Substitutions in a nanobody designed against HlyU

The target was the transcriptional activator HlyU from Reinekea, possibly a single domain of the full protein. Its site centred on a helical face that combined hydrophobic side chains with polar and charged neighbours, and the binder was a 116-residue nanobody.

Target sequence: MFGWFKKASAKPEKKDWEDYQGFRVCATPIAEGGQYRVSGIIEKGEGEDKQQHTFVRADLIAGKDEAKQFTVMKAKLMIDQLGDRVFKS

Starting nanobody: EVQLVESGGGQVETGGSLRLSCQASGSTSGIQFMAWFRQRPGKEREFVATIFFELNFPTYGSSVKGRFTISRDNAKSTVYLQMNSLKPEDTAVYYCYARKGGRDSWGQGTQVTVSS

Predicted structure:
Amino acid sequence: MFGWFKKASAKPEKKDWEDYQGFRVCATPIAEGGQYRVSGIIEKGEGEDKQQHTFVRADLIAGKDEAKQFTVMKAKLMIDQLGDRVFKS
Amino acid sequence: EVQLVESGGGQVETGGSLRLSCQASGSTSGIQFMAWFRQRPGKEREFVATIFFELNFPTYGSSVKGRFTISRDNAKSTVYLQMNSLKPEDTAVYYCYARKGGRDSWGQGTQVTVSS
Repeated sequence: MFGWFKKASAKPEKKDWEDYQGFRVCATPIAEGGQYRVSGIIEKGEGEDKQQHTFVRADLIAGKDEAKQFTVMKAKLMIDQLGDRVFKS
Repeated sequence: EVQLVESGGGQVETGGSLRLSCQASGSTSGIQFMAWFRQRPGKEREFVATIFFELNFPTYGSSVKGRFTISRDNAKSTVYLQMNSLKPEDTAVYYCYARKGGRDSWGQGTQVTVSS
């Protein structure tokens, strides 16, 4: 999966997807005042069958890589608890 | 491979304190963070606290912030959870977690019971 970027004035950022139990998870932390808000994407399927859930949490973490690692852990927990129901919001 | 063993669980009265330990063993070099989760009776497993190894930076779940403290031994193989001002709703199985190289490791859990 790839985030979209507009025009050359924007700096592209590559999304790192991690496979987990038939899902894909990607951390997309949001920079906020020198910290990073936990934010991520959970996907399953391809083409017309693709399902996606985006989540944002209250957690703020000082490091970007740490926010990414924490976000992936939270996404996996959601998958463990909900399975496909994660896409029902 | 990382193996995690929790200890320090038990029974305590409301307002009391407990200290949990989680010892990591095996291939522990490269652990990115360790964390505590808990599963209360009839509830889903929930985040309690984490400490990031490179930043030495803790983060807490809202229900335990100000009461619980996660810390790490300088040897980098053991993390602790100091639990103060315990309440009956803190009764749960507490699980240790570690993340290394995209892999997740879980302990078997230790029971904490807070009596009213």

All structures and outcomes came from computational prediction, and none was measured in an assay. Residues are numbered sequentially along each chain, not by an antibody scheme.

In the starting model, nanobody Phe33, Phe47, Thr50 and Phe52 gathered around target Phe70, while nanobody Phe33, Phe37 and Tyr97 met target Met73. In CDR3, Arg99 and Asp104 formed salt bridges with target Glu18 and Lys76, respectively. Each round altered the best nanobody so far, called the baseline, and was compared with it.

In round 1, Leu55Phe in CDR2 was predicted to reduce affinity for the target. Leu55 had rested against target Glu66. The variant could not be placed reliably, so no new contacts were available to explain the loss, and the starting design remained the baseline.

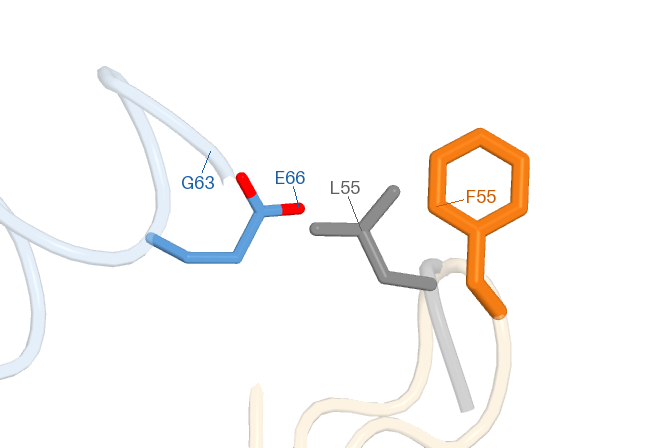
Leu55Phe overlaid on the earlier pose, with the old side chain in gray, the new one in orange, and target Gly63 and Glu66 in blue. The close-ups each come from a single predicted structure, whose polar contacts are dashed; a bond that most other predictions lack is treated as absent in the text.

In round 2, modelling Gln32Glu in CDR1 with Asp104Arg in CDR3 suggested far poorer binding. Gln32 had touched target Gln69, and Asp104 had paired with target Lys76. No dependable pose emerged. Arginine would turn that salt bridge into a meeting of positive charges, a plausible penalty, although neither substitution was tested alone. Both were discarded.

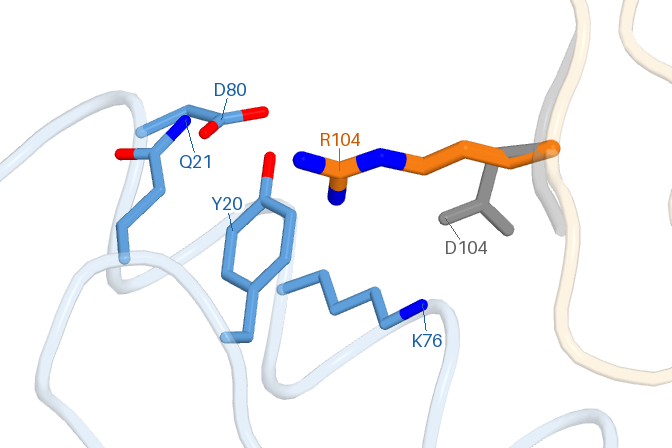
Asp104Arg overlaid on the earlier pose, near target Tyr20, Gln21, Lys76 and Asp80.

For Phe57Gln in CDR2 with Gly102Arg in CDR3, in round 3, predicted binding was higher. Phe57 had made no consistent contact, whereas Gln57 hydrogen-bonded to the backbone of target Leu60 and Ala62 and lay against Ile61. Gly102 had only grazed target Glu18 and Lys76, whereas Arg102 formed a salt bridge with target Asp16 and leaned on Glu18. An amide suits exposed backbone and arginine suits an acidic patch, so either could have contributed. This variant became the baseline.

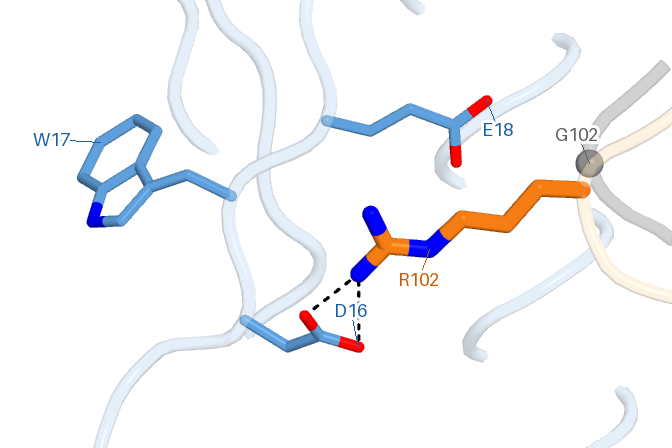
Gly102Arg beside target Asp16, Trp17 and Glu18.

In round 4, Arg102Ile with Asp104Trp was predicted to reduce affinity sharply. Neither hydrophobic replacement could maintain the salt bridges to target Asp16 and Lys76, and the variant's placement was uncertain. This charged part of the target probably needed complementary charges from CDR3. The baseline was kept.

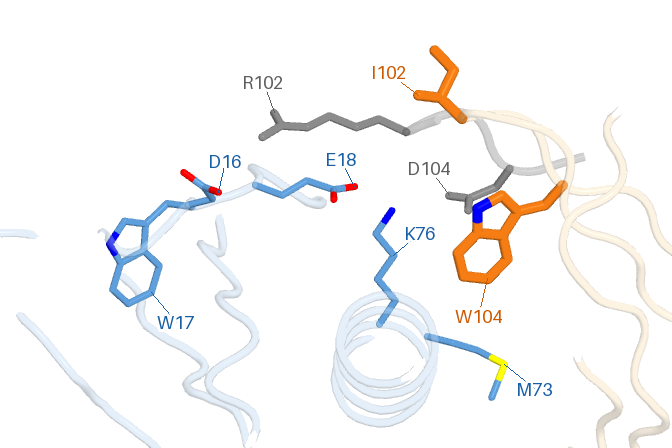
Asp104Trp and Arg102Ile with target Asp16, Trp17, Glu18, Met73 and Lys76.

In round 5, modelling Phe33Tyr, Leu55Phe and Tyr97Trp together suggested poorer binding. Tyr33 kept contact with target Gln69 but lost Met73, and Trp97 also lost Met73. Phe55 touched target Gly63 in place of Ala62 and Glu66. Elsewhere, nanobody Glu54 gained a backbone hydrogen bond with target Glu66, and nanobody Gln32 left target Gln69. Reduced cover of the hydrophobic methionine was a likely cost, and the set was not retained.

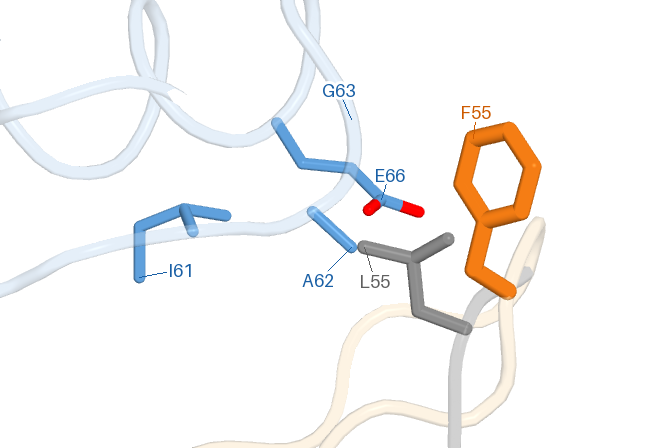
Leu55Phe with target Ile61, Ala62, Gly63 and Glu66.

For Gln57Phe with Arg102Leu, in round 6, computed binding was far lower, and the baseline stood. No reliable complex was obtained. The nonpolar side chains could supply neither the hydrogen bonds to the target backbone at Leu60 and Ala62 nor the salt bridge to target Asp16, which supported the reading of round 3 without separating the two positions.

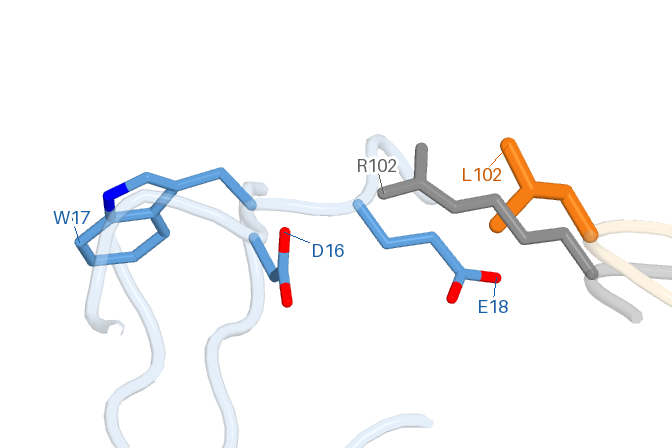
Arg102Leu beside target Asp16, Trp17 and Glu18.

In round 7, Ala35Ile in CDR1 was predicted to reduce affinity and was dropped. Ala35 had not consistently reached the target. Ile35 met target Met73, but nanobody Gln32 lost its contact with target Gln69. The branched side chain may have disturbed neighbouring packing by more than the added contact was worth.

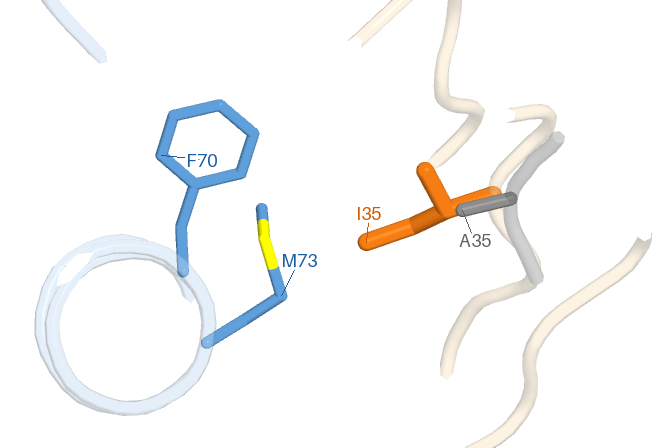
Ala35Ile near target Phe70 and Met73.

In round 8, modelling Leu55Phe alone suggested better binding, and the variant became the baseline. The ring kept contact with target Ala62 and exchanged Glu66 for Gly63, while nanobody Phe53 and Glu54 gained backbone hydrogen bonds with target Glu66. The same substitution had lost in round 1, so its value depended on the background, perhaps because Gln57 now anchored CDR2. The result also pointed to Phe33Tyr, Tyr97Trp or both as the liability in round 5.

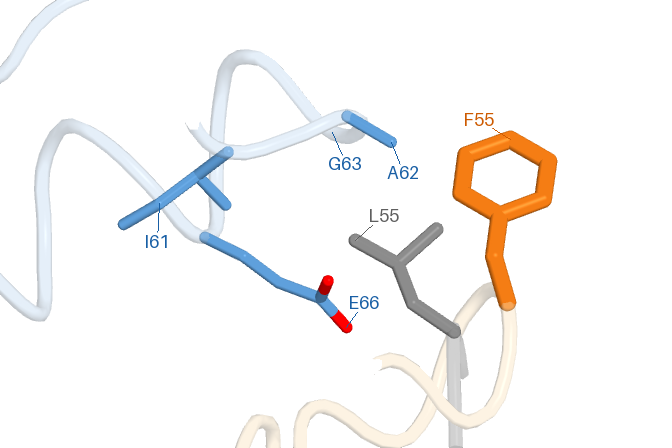
Leu55Phe alongside target Ile61, Ala62, Gly63 and Glu66.

For Phe52Tyr in CDR2, in round 9, predicted binding was far lower. Phe52 had nestled among target Ile61, Glu66 and Phe70. The variant gave no trustworthy pose, but the added hydroxyl may have lacked room or a hydrogen-bond partner in this largely nonpolar niche. Phenylalanine was retained.

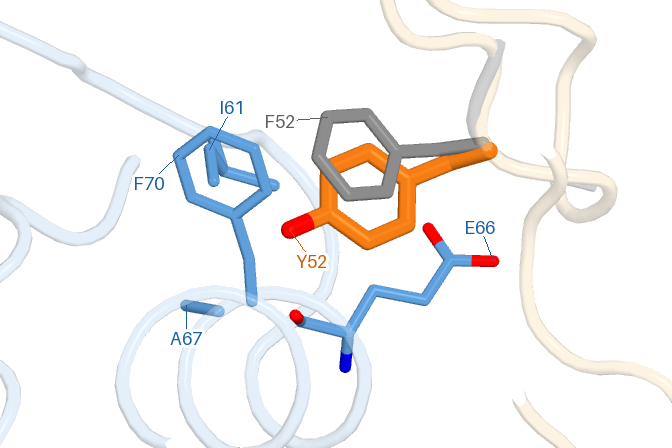
Phe52Tyr overlaid on the earlier pose, with target Ile61, Glu66, Ala67 and Phe70.

In round 10, Phe33Thr, Phe53Arg and Phe55Val together were predicted to enhance affinity. Phe33 had lain against target Gln69, Phe70 and Met73, whereas Thr33 hydrogen-bonded to Gln69. Arg53 made no lasting contact, and Val55 touched target Glu66 instead of Ala62 and Gly63. The backbone hydrogen bonds gained in round 8 disappeared, as did the contact of nanobody Arg99 with target Val72. However, nanobody Glu54 no longer sat near the like-charged target Glu66, and nanobody Thr59 reached target Phe70. The loops may have settled more favourably, although no single substitution could be credited. All three were carried forward.

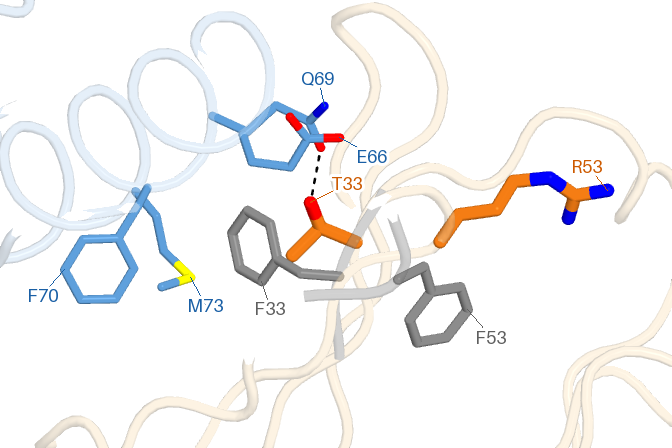
Phe33Thr and Phe53Arg with target Glu66, Gln69, Phe70 and Met73.

In round 11, modelling Phe52Met with Thr59Ile, both in CDR2, suggested poorer binding. Met52 touched the same target residues as the ring it replaced, and Ile59 kept target Phe70 while adding Ile61. The contacts therefore did not explain the decline, although a flexible methionine may fill the niche less well than a flat ring. The pair was set aside.

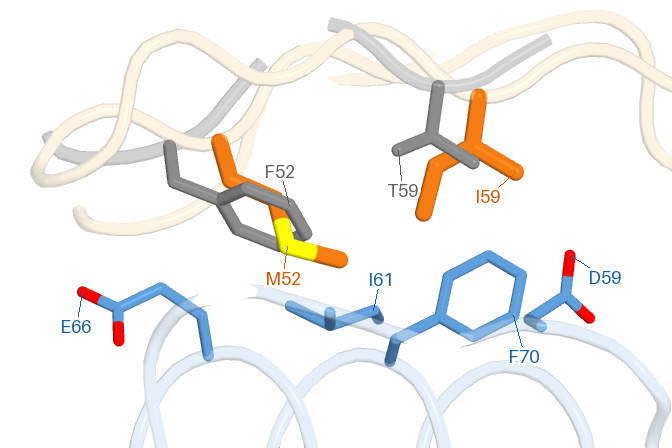
Phe52Met and Thr59Ile with target Asp59, Ile61, Glu66 and Phe70.

For Gln57Ile, in round 12, computed binding was far lower. Isoleucine merely brushed target Ala62, giving up the hydrogen bonds to the target backbone and the packing against Ile61. Nanobody Thr59 picked up contact with target Ile61, but this did not compensate. As a lone substitution, it gave the clearest evidence that the glutamine amide mattered, and Gln57 stayed.

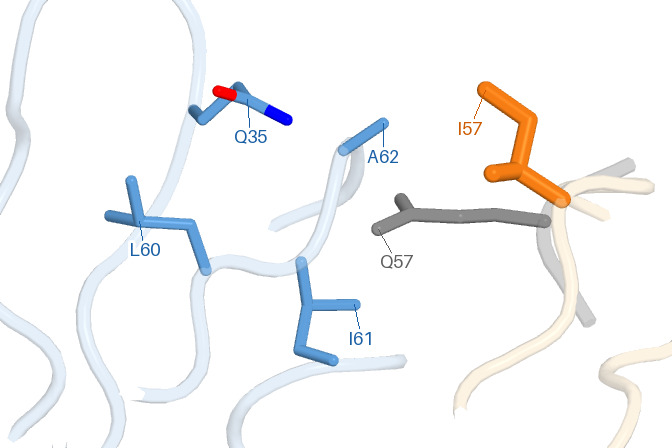
Gln57Ile near target Gln35, Leu60, Ile61 and Ala62.

In round 13, Thr50Trp, Phe52Lys and Gln57Val together were predicted to reduce affinity severely. The variant had no well-defined placement. Tryptophan may have crowded target Phe70, lysine would bring charge into the niche beside target Ile61, and valine could not reproduce the glutamine's hydrogen bonds. Their shares of the loss were unresolved, and none was kept.

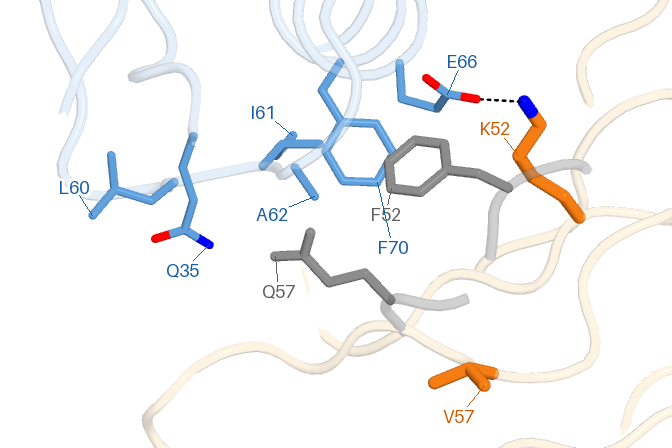
Phe52Lys and Gln57Val with target Gln35, Leu60, Ile61, Ala62, Glu66 and Phe70.

In round 14, modelling Thr33Ile in CDR1 suggested better binding. The substitution traded a hydrogen bond to target Gln69 for packing against target Met73. With the branched shape preserved, nonpolar contact with the methionine appeared to be worth more here than the polar bond. Ile33 entered the baseline.

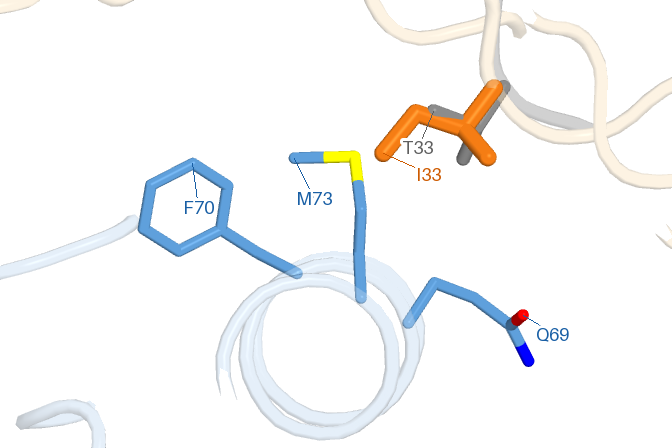
Thr33Ile beside target Gln69, Phe70 and Met73.

For Thr59Gly with Asp104Glu, in round 15, predicted binding was far lower. Gly59 lost contact with target Phe70, and nanobody Gln57 no longer lay against target Ile61. Glu104 kept the salt bridge to target Lys76, added packing against it and stayed near the like-charged target Glu18, while nanobody Arg99 gained packing against target Gln69. The lost contacts pointed to a loosened CDR2, but a cost from the longer acid could not be excluded. The baseline was unchanged.

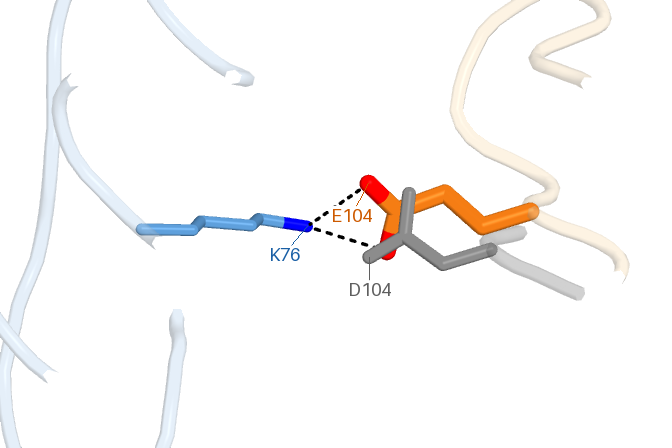
Asp104Glu beside target Lys76.

In round 16, Thr50Asn, Thr59Ser and Arg99Lys together were predicted to reduce affinity. Asn50 still met target Phe70, but Ser59 only skimmed target Asp59 and Phe70, and nanobody Phe47 lost its contact with that ring. Lys99 preserved the salt bridge to target Glu18 and the hydrogen bond to Gln69, adding packing against Gln69 and Val72, while nanobody Asp104 gained packing against target Lys76. Thinner cover of target Phe70 was a plausible cause, and the set was rejected.

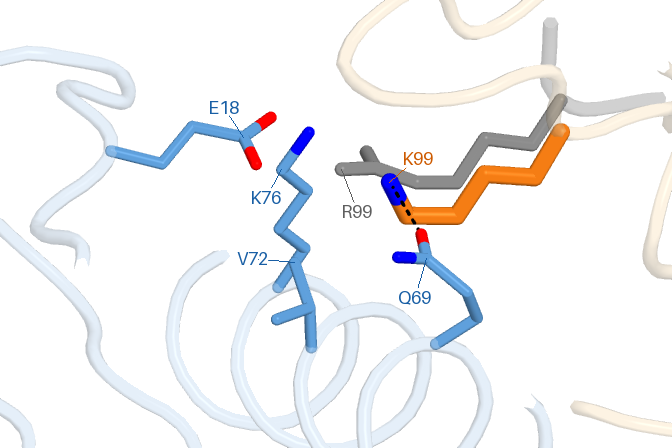
Arg99Lys with target Glu18, Gln69, Val72 and Lys76.

The best design overall was that of round 14, which differed from the start by Phe33Ile, Phe53Arg, Leu55Val, Phe57Gln and Gly102Arg. Its interface was modelled with confidence, and its predicted binding was far better than that of the starting nanobody.

Final nanobody: EVQLVESGGGQVETGGSLRLSCQASGSTSGIQIMAWFRQRPGKEREFVATIFREVNQPTYGSSVKGRFTISRDNAKSTVYLQMNSLKPEDTAVYYCYARKGRRDSWGQGTQVTVSS

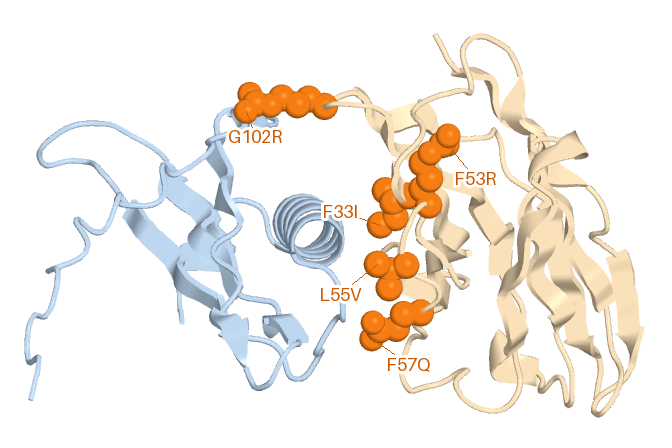
The whole final complex, with the target in pale blue, the nanobody in pale orange and the side chains that differ from the start as orange spheres.

Overall, the predictions favoured a closely fitted hydrophobic centre with polar anchors around it. In the centre, nanobody Phe47, Thr50, Phe52 and Thr59 covered target Phe70, while nanobody Ile33, Phe37, Phe47 and Tyr97 covered target Met73. The preferred anchors were glutamine at position 57 for the target backbone at Leu60 and Ala62, arginines at 99 and 102 for target Glu18 and Asp16, and aspartate at 104 for target Lys76. Framework Arg45 also paired with target Asp80 but was never varied, and the preference at nanobody position 55 depended on its surroundings. On the evidence of single substitutions, the predictions disfavoured a ring hydroxyl at 52, a nonpolar replacement at 57 and added branched bulk at 35. Combined substitutions argued, less directly, against stripping or reversing the CDR3 charges, shrinking residue 59, or placing larger aromatics at 33 and 97.